Researcher: The target is a phage repressor from Gammaproteobacteria: MYRVEVLDVSASAGTGHIQGSDVIDVIHAIEYNSDQALTLFGGRTSSGVKVINVRGDSMASTIEAGDLIFVDVNVNEFDGDGIYVFGFDGKVYVKRLQMIPDQLLVISDNPKYREWNITKENEHRFYVYGKVLISQSQSFKRHG

The starting nanobody, numbered sequentially like the target, is: EVQLVESGGGLVQAGGSLRLSCVASGIDVGNSRLAWYRQPPGNERDWVATITPLGDYEADSVKGRFTVSRDNAKNTLYLQMNSLEPEDTATYYCWDFKHIIWGQGTLVTVSS

Backbone model:
């Protein structure tokens, strides 16, 4: 049995999300059998993988609002180009990070949103919570 | 459970000084990355200062006037605010980056 627990991003207000953040705490955990977990997480220990729902559309159409993301929380700093969960000024973001000389670009895959950057001037406001491994689209059909 | 409790706010004349405290529980302040933010009336929170085990950093708007520090024995983070200006009027919050936790805040009012 392999249990993926929610990424702990609870605000002090206890609402399951921080206003203006890209994540929302809706579920507590997902359990997988061992074969499914190996396929999805490649032998990572369950404590090193967390799950959270995406809020908002800034990563559309790569990751849609309401999708689940599975996060490698053993990644606590920039570890190559990819999609990350990070904090900046007390808000939690889900964005693509790309290293270029002297700065880290913060990219929304939805082109409606402007890119911005992490530099030596603002890096003290920035904290990496993990790197996104996979996302899972969610579609529900009501049968009643 | 991680908790942060700010205190030390109040009314002060321009040019005056205050020291804010943030008492922590559930974390070790000496090994934590912590920050002060402030929220002026009707505005979003602005970064003021960050302290890490390796050093401290202040926003340009307060550099030279505000100093962040800690007392590990009391598990307390401090913000020493000198040469206060009316623009420094705000609710001041301490913040724990790792646990994504804010304190409840302490109000500082700087009168001209």
């Amino acid at each position: 049995m392999y249990r993926v627990e929610v990424l702990d991003v609870s605000a002090s207000a206890g609402t399951g999300h921080i206003q203006g953040s890209d994540v929302i705490d809706v579920i507590h955990a997902i359990e997988y059998n061992s074969d499914q977990a190996l396929t999805l997480f490649g032998g990572r220990t369950s404590s090193g993988v967390k799950v959270i729902n995406v809020r908002g559309d800034s990563m559309a159409s790569t990751i849609e609002a309401g999708d689940l993301i599975f996060v490698d929380v053993n990644v606590n700093e920039f570890d190559g180009d990819g999609i990350y969960v990070f904090g900046f000024d007390g808000k939690v973001y889900v964005k693509r990070l790309q290293m270029i000389p002297d700065q880290l670009l913060v990219i929304s895959d939805n082109p409606k949103y402007r890119e911005w950057n992490i530099t030596k001037e603002n890096e003290h406001r920035f904290y990496v919570y993990g790197k996104v491994l996979i996302s899972q689209s969610q579609s529900f059909k009501r049968h009643g | 459970e991680v908790q942060l409790v700010e205190s030390g706010g109040g009314l002060v004349q321009a040019g005056g000084s205050l020291r804010l405290s943030c008492v922590a529980s559930g974390i070790d302040v000496g090994n934590s990355r912590l920050a002060w933010y402030r929220q002026p009336p009707g505005n979003e929170r602005d970064w003021v200062a960050t302290i890490t085990p390796l050093g401290d950093y202040e926003a340009d708007s307060v550099k030279g006037r505000f100093t962040v520090s800690r007392d590990n024995a009391k598990n307390t983070l401090y913000l020493q605010m000198n040469s206060l200006e009316p623009e420094d009027t705000a609710t001041y919050y301490c913040w724990d980056f790792k646990h994504i936790i804010w304190g409840q805040g302490t109000l500082v009012t700087v009168s001209s």

Modeller: Every structure and binding outcome here is computed by a model, and none is measured experimentally.

Researcher: The first mutant combines T50S, F97N, I100W and I101S. Binder T50 hydrogen-bonds to the backbone of target H124, while F97 rests against target R125 and Y127 and makes a backbone hydrogen bond to Y129. I100 contacts target V9, I18, V92 and Y129, and I101 grazes S10. Is binding increased, decreased or unchanged?

Modeller: Predicted binding is greatly decreased. No reliable pose emerges, and the four mutations cannot be separated.

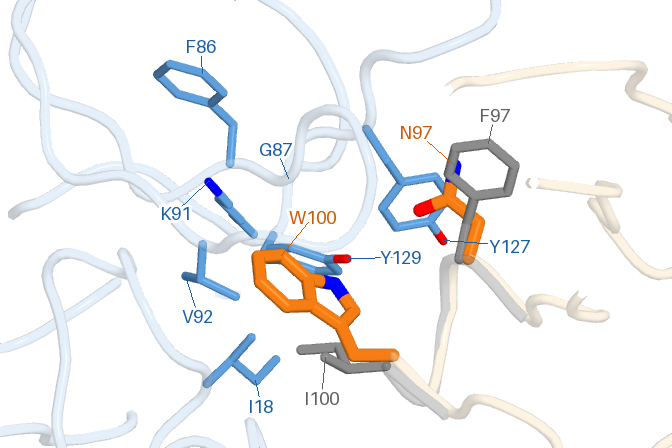
I100W and F97N overlaid on the starting pose near target V92, Y127 and Y129, with old side chains gray, new ones orange and target residues blue. Dashes in these pictures mark polar contacts in a single prediction; a bond that most other predictions lack is treated as absent in the text.

Researcher: The starting design stays the incumbent, the best so far. Its R33, in CDR1, hydrogen-bonds to the target backbone at E123 and H124 and lies against H124 and Y127. Y57, in CDR2, also touches target H124. Do R33S, T50P, Y57E and F97T improve recognition?

Modeller: No, predicted recognition worsens sharply, with no dependable pose. Altering every one of these neighbours of target E123 to Y127 probably removes too much support.

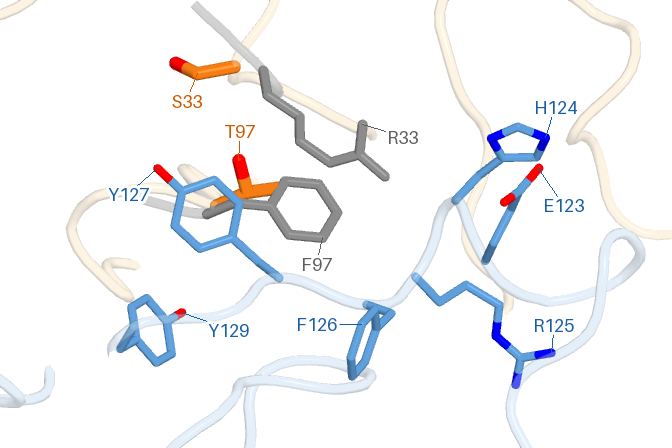
F97T and R33S overlaid on the incumbent's pose beside target E123 to Y127.

Researcher: Take F97L alone, replacing the CDR3 ring that meets target R125 and Y127. Is this a worse binder than the incumbent?

Modeller: Yes, it is predicted to bind worse. Leucine keeps target R125 and the backbone bond to Y129 but loses Y127. Binder R33 also leaves Y127, gaining a bond to the target's F126 backbone, and T50 loses its hydrogen bond. A flat ring probably suits this surface better than a branched chain.

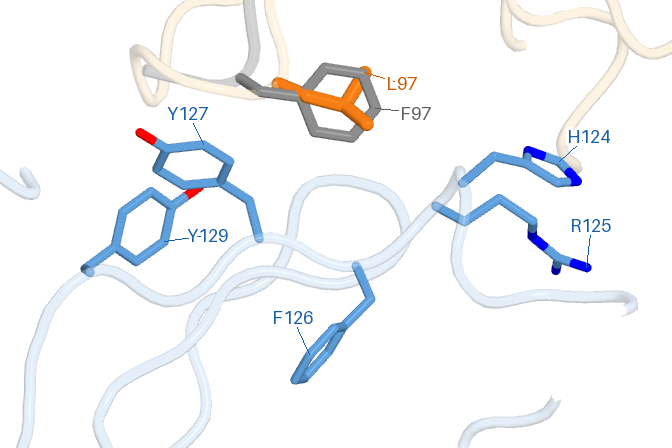
F97L beside target R125, Y127 and Y129.

Researcher: Y57 leans on target H124. Is binding worse or better with Y57F?

Modeller: Neither, as modelled. Phenylalanine keeps that contact, suggesting the hydroxyl is dispensable. The incumbent stays.

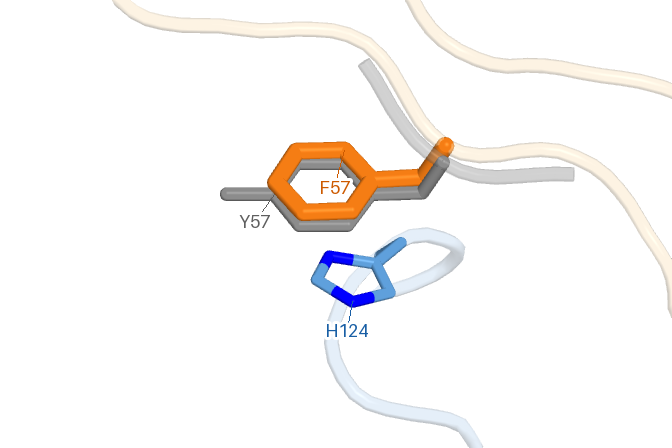
Y57F beside target H124.

Researcher: R33V, T50V and F97G alter three contacts along target E123 to Y129, and K98T replaces a lysine skimming target Y127 and Y129. Gain, loss or no change?

Modeller: A large predicted loss, without a trustworthy pose. Valines lack side-chain hydrogen bonding and glycine offers no packing surface, so several causes are plausible.

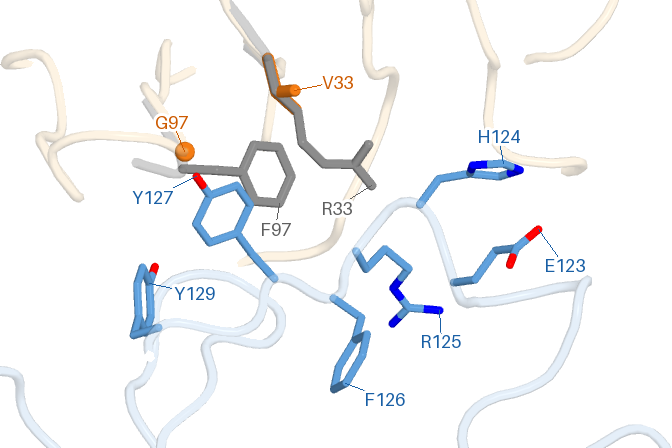
R33V and F97G overlaid on the incumbent's pose near target H124, R125 and Y127.

Researcher: I100Q puts a polar residue where CDR3 meets the target's hydrophobic V9, I18, V92 and Y129. How would you classify its effect?

Modeller: Predicted binding is essentially unchanged, so it is not kept. Glutamine retains target V9 and Y129, drops I18 and V92, and hydrogen-bonds to the D8 backbone. Binder T50 gains packing against target H124. Isoleucine's extra hydrophobic contacts seem replaceable.

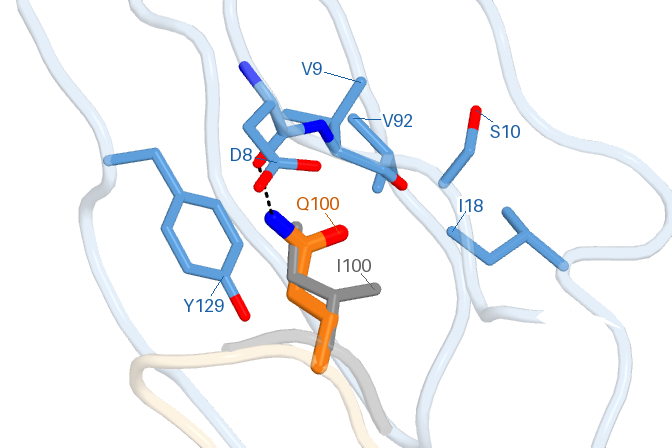
I100Q among target D8, V9 and Y129.

Researcher: W95, in CDR3, lies against target G90. Does W95T improve recognition?

Modeller: No, modelled recognition worsens. Threonine makes no lasting target contact. Binder R33 loses target Y127 but bonds to the F126 backbone, and T50 shifts its bond from the backbone of H124 to the side chain. Glycine leaves the target backbone exposed, and a broad ring probably covers it where threonine cannot reach.

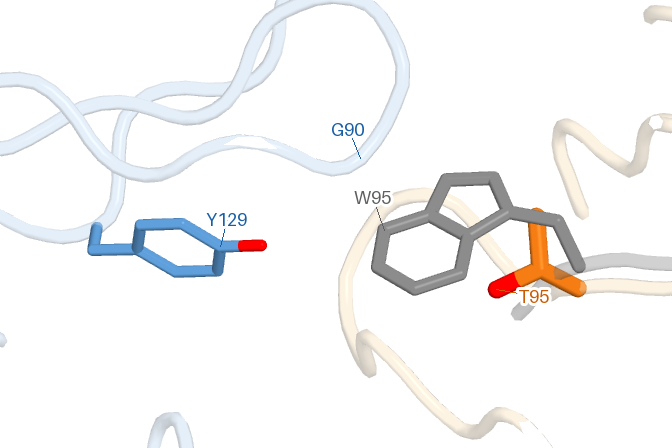
W95T near target G90 and Y129.

Researcher: T50N changes the CDR2 residue bonded to the backbone of target H124. Is that a worse binder?

Modeller: Yes, far worse in the prediction, with no credible pose. Asparagine can also hydrogen-bond, so this spot likely depends on threonine's compact shape or hydroxyl placement.

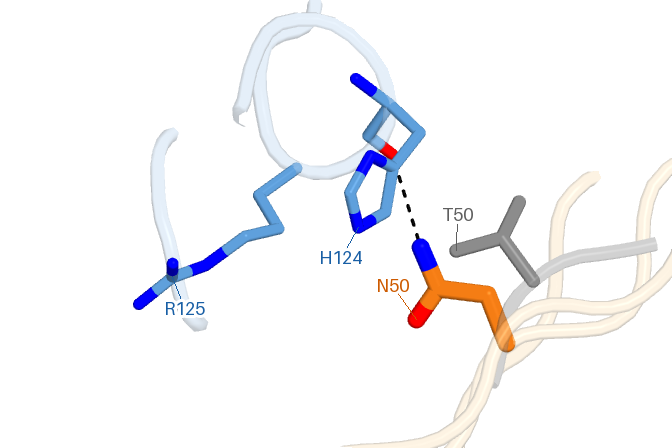
T50N beside target H124 and R125.

Researcher: R33Q, W95N, F97V and I100Y replace residues touching target H124, G90, Y127 and V9, respectively. Worse or better?

Modeller: Neither, by prediction, but the pose shifts. Binder Q33 and V97 only brush the target, N95 has no stable contact, and Y100 settles on target D89 and G90. Framework Y37 moves from target D89 to H124, W47 leaves target R125, and K98 takes over the backbone bond to target Y129. This different arrangement may offset the losses. The incumbent stays.

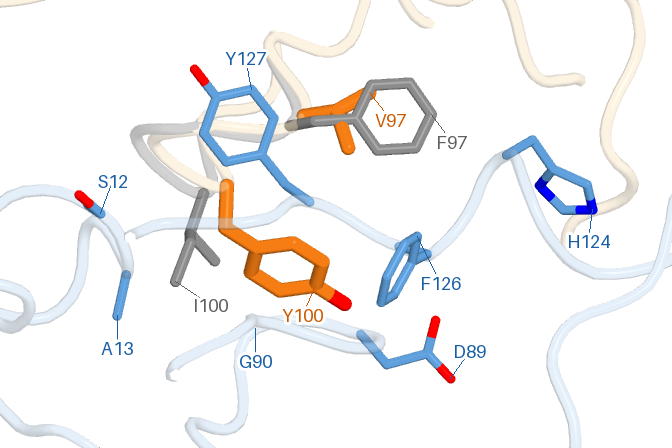
I100Y and F97V near target D89, G90 and Y127, with the old binder overlaid on the new pose.

Researcher: I100A shortens the side chain touching target V9, I18, V92 and Y129. Gain, loss or no change?

Modeller: A predicted gain, making this the incumbent. Alanine touches only target V9. Fewer contacts do not explain an improvement, though a small residue may let CDR3 settle more comfortably.

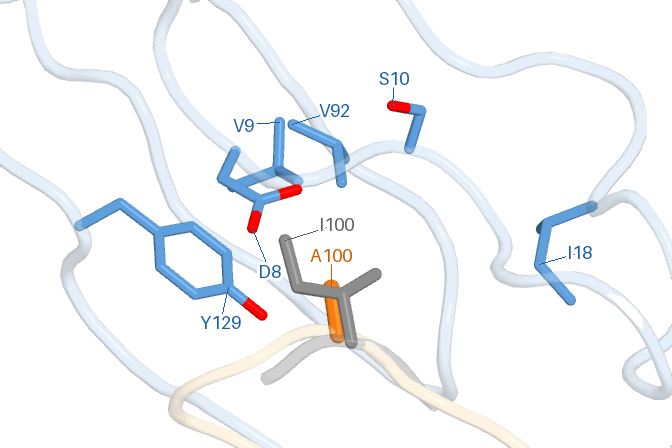
I100A near target V9, I18, V92 and Y129.

Researcher: Now Y57Q, F97M, K98F and A100M. Binder Y57 touches target H124, F97 and K98 both meet Y127, and A100 touches V9. Increased, decreased or unchanged?

Modeller: Greatly decreased in the model, which finds no convincing pose. Losing two rings while enlarging position 100 may spoil the fit, but no cause is isolated.

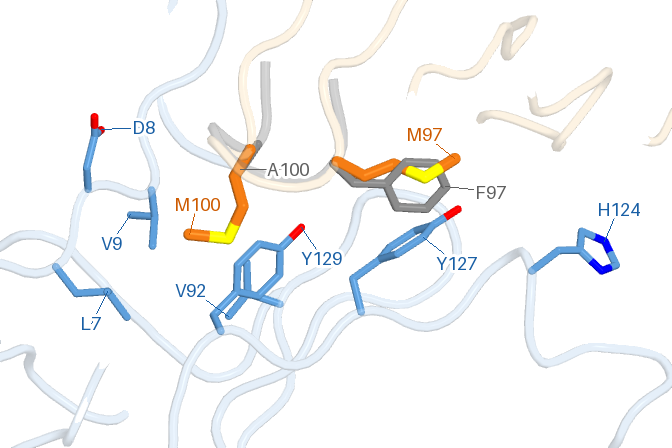
A100M and F97M near target V9, Y127 and Y129.

Researcher: R33M, Y57V, F97L and A100F replace two contacts with target H124, the ring on R125 and the methyl on V9. Does recognition improve?

Modeller: No, it is predicted to worsen greatly, and the pose is unresolved. F97L was unfavourable alone, and methionine cannot reproduce arginine's hydrogen bonds. Both may contribute.

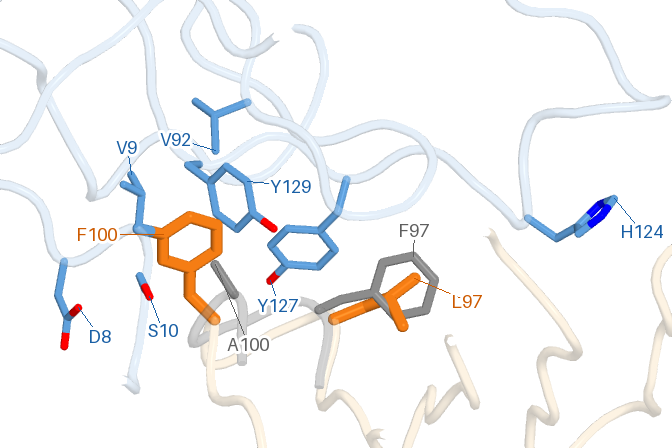
A100F and F97L near target V9, Y127 and Y129.

Researcher: Consider N31D, R33K, G55S and I101K. Binder N31 and G55 have no persistent target contact, R33 bonds to the backbone of target E123 and H124, and I101 grazes target S12. Is this a worse binder?

Modeller: No, it is predicted to bind better and becomes the incumbent. K33 bonds to the backbone of target E123 and F126 and lies against H124. D31 and S55 still make no lasting contact, and K101 just reaches target D8. Lysine's positive tip plausibly suits backbone carbonyls, but the credit belongs to the set.

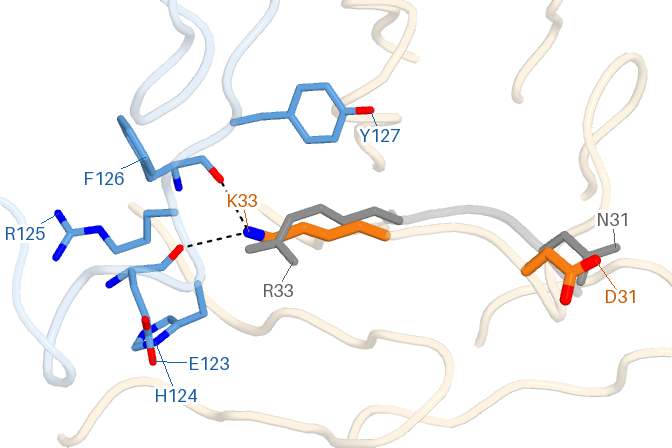
R33K and N31D with target E123, H124 and F126.

Researcher: K33R, T50V, Y57N and F97I change the three residues around target H124 and the ring on R125 and Y127. Worse or better?

Modeller: Much worse, as computed. R33 bonds to the backbone of target H124 and F126. V50 touches H124 without a hydrogen bond, N57 loses contact, and I97 keeps target Y127 and Y129 but loses R125. Together these probably loosen the grip on that loop.

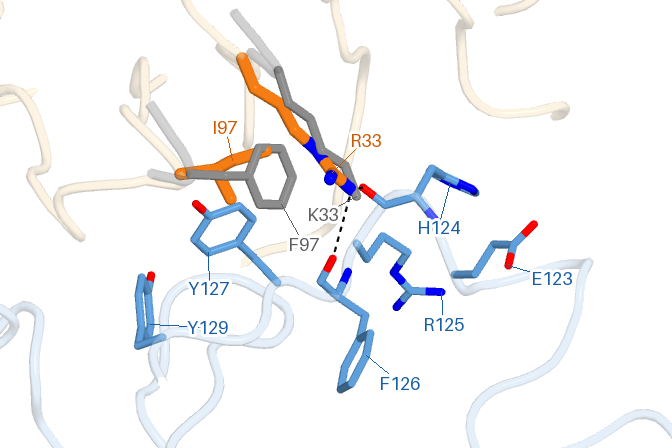
K33R and F97I along target E123 to Y127.

Researcher: K33E reverses the charge of the residue bonded to the backbone of target E123 and F126. Gain, loss or no change?

Modeller: A predicted loss. Glutamate only rests on target Y127, and the salt bridge from binder E44 to target K91 disappears. A carboxylate cannot donate hydrogen bonds to carbonyls, and target E123 may repel it.

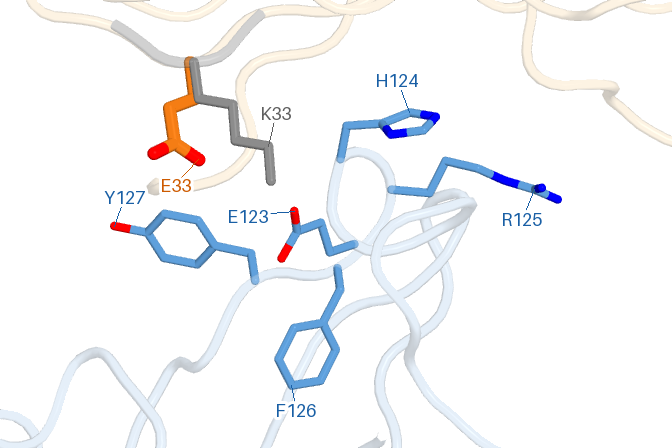
K33E near target E123, F126 and Y127.

Researcher: Take T50K, W95F, F97L and A100K. Binder T50 holds target H124, W95 now covers A11 and G90, F97 meets R125 and Y127, and A100 touches V9. How do you classify this mutant?

Modeller: Predicted binding is strongly decreased, with no settled pose. Long lysines may crowd sites that favour small residues, though the other mutations could matter as much.

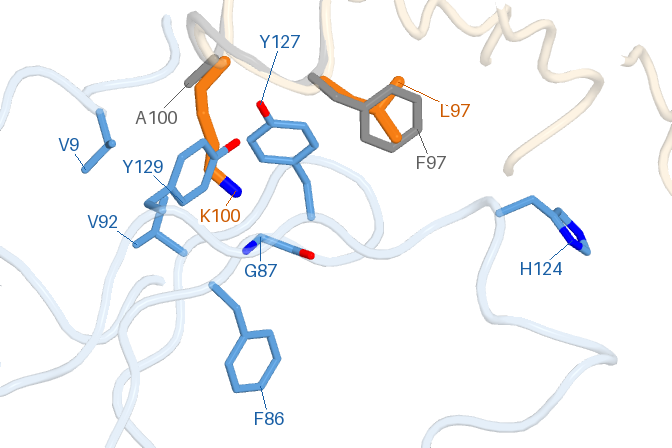
F97L and A100K overlaid on the incumbent's pose near target V9, Y127 and Y129.

Researcher: On this incumbent, does F97L alone, replacing the ring against target R125 and Y127, improve recognition?

Modeller: No, predicted recognition worsens greatly. Leucine keeps both contacts and the backbone bond to target Y129. Binder T50 loses its bond to the target's H124 backbone, while K33 gains one there and K101 forms a salt bridge with target D8. These contacts hardly explain so large a drop, although both single F97L mutants lose the T50 bond.

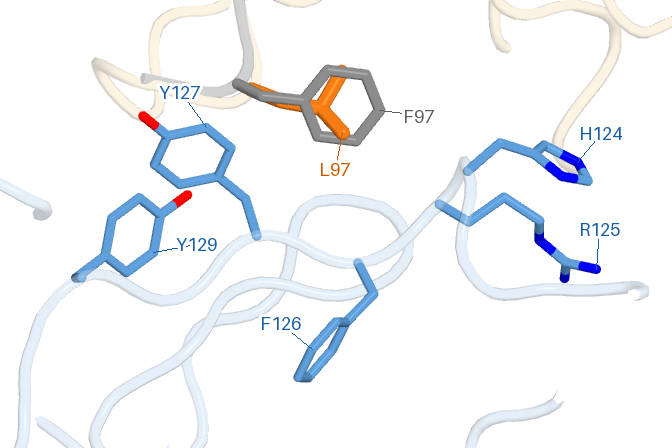
F97L beside target H124, R125, Y127 and Y129.

Researcher: Which design is best overall?

Modeller: The one carrying N31D, R33K, G55S, I100A and I101K. It is predicted to bind far better than the start, with a confidently modelled interface: EVQLVESGGGLVQAGGSLRLSCVASGIDVGDSKLAWYRQPPGNERDWVATITPLSDYEADSVKGRFTVSRDNAKNTLYLQMNSLEPEDTATYYCWDFKHAKWGQGTLVTVSS

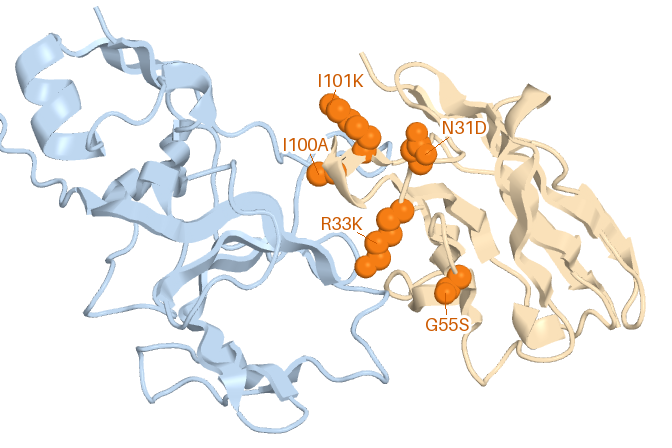
The final complex, with the target pale blue, the binder pale orange and side chains that differ from the start as orange spheres.

Researcher: What does this target want from a binder?

Modeller: The predictions favour a firm hold on target E123 to Y129. On the binder, that means a positive hydrogen-bond donor at 33, threonine at 50, and phenylalanine at 97, whose backbone bonds to target Y129. Either tyrosine or phenylalanine serves at 57.

They also favour tryptophan at 95 over target A11 and G90, and a small alanine at 100 beside target V9. Binder framework residues complete the modelled interface, though none is tested by mutation: Y37 on target D89, E44 on K91, W47 on H124 and R125, and W102 on A11 and G90.

In this pose, the predictions argue against glutamate at binder position 33, asparagine at 50, threonine at 95, leucine at 97, and replacing several of these anchors at once.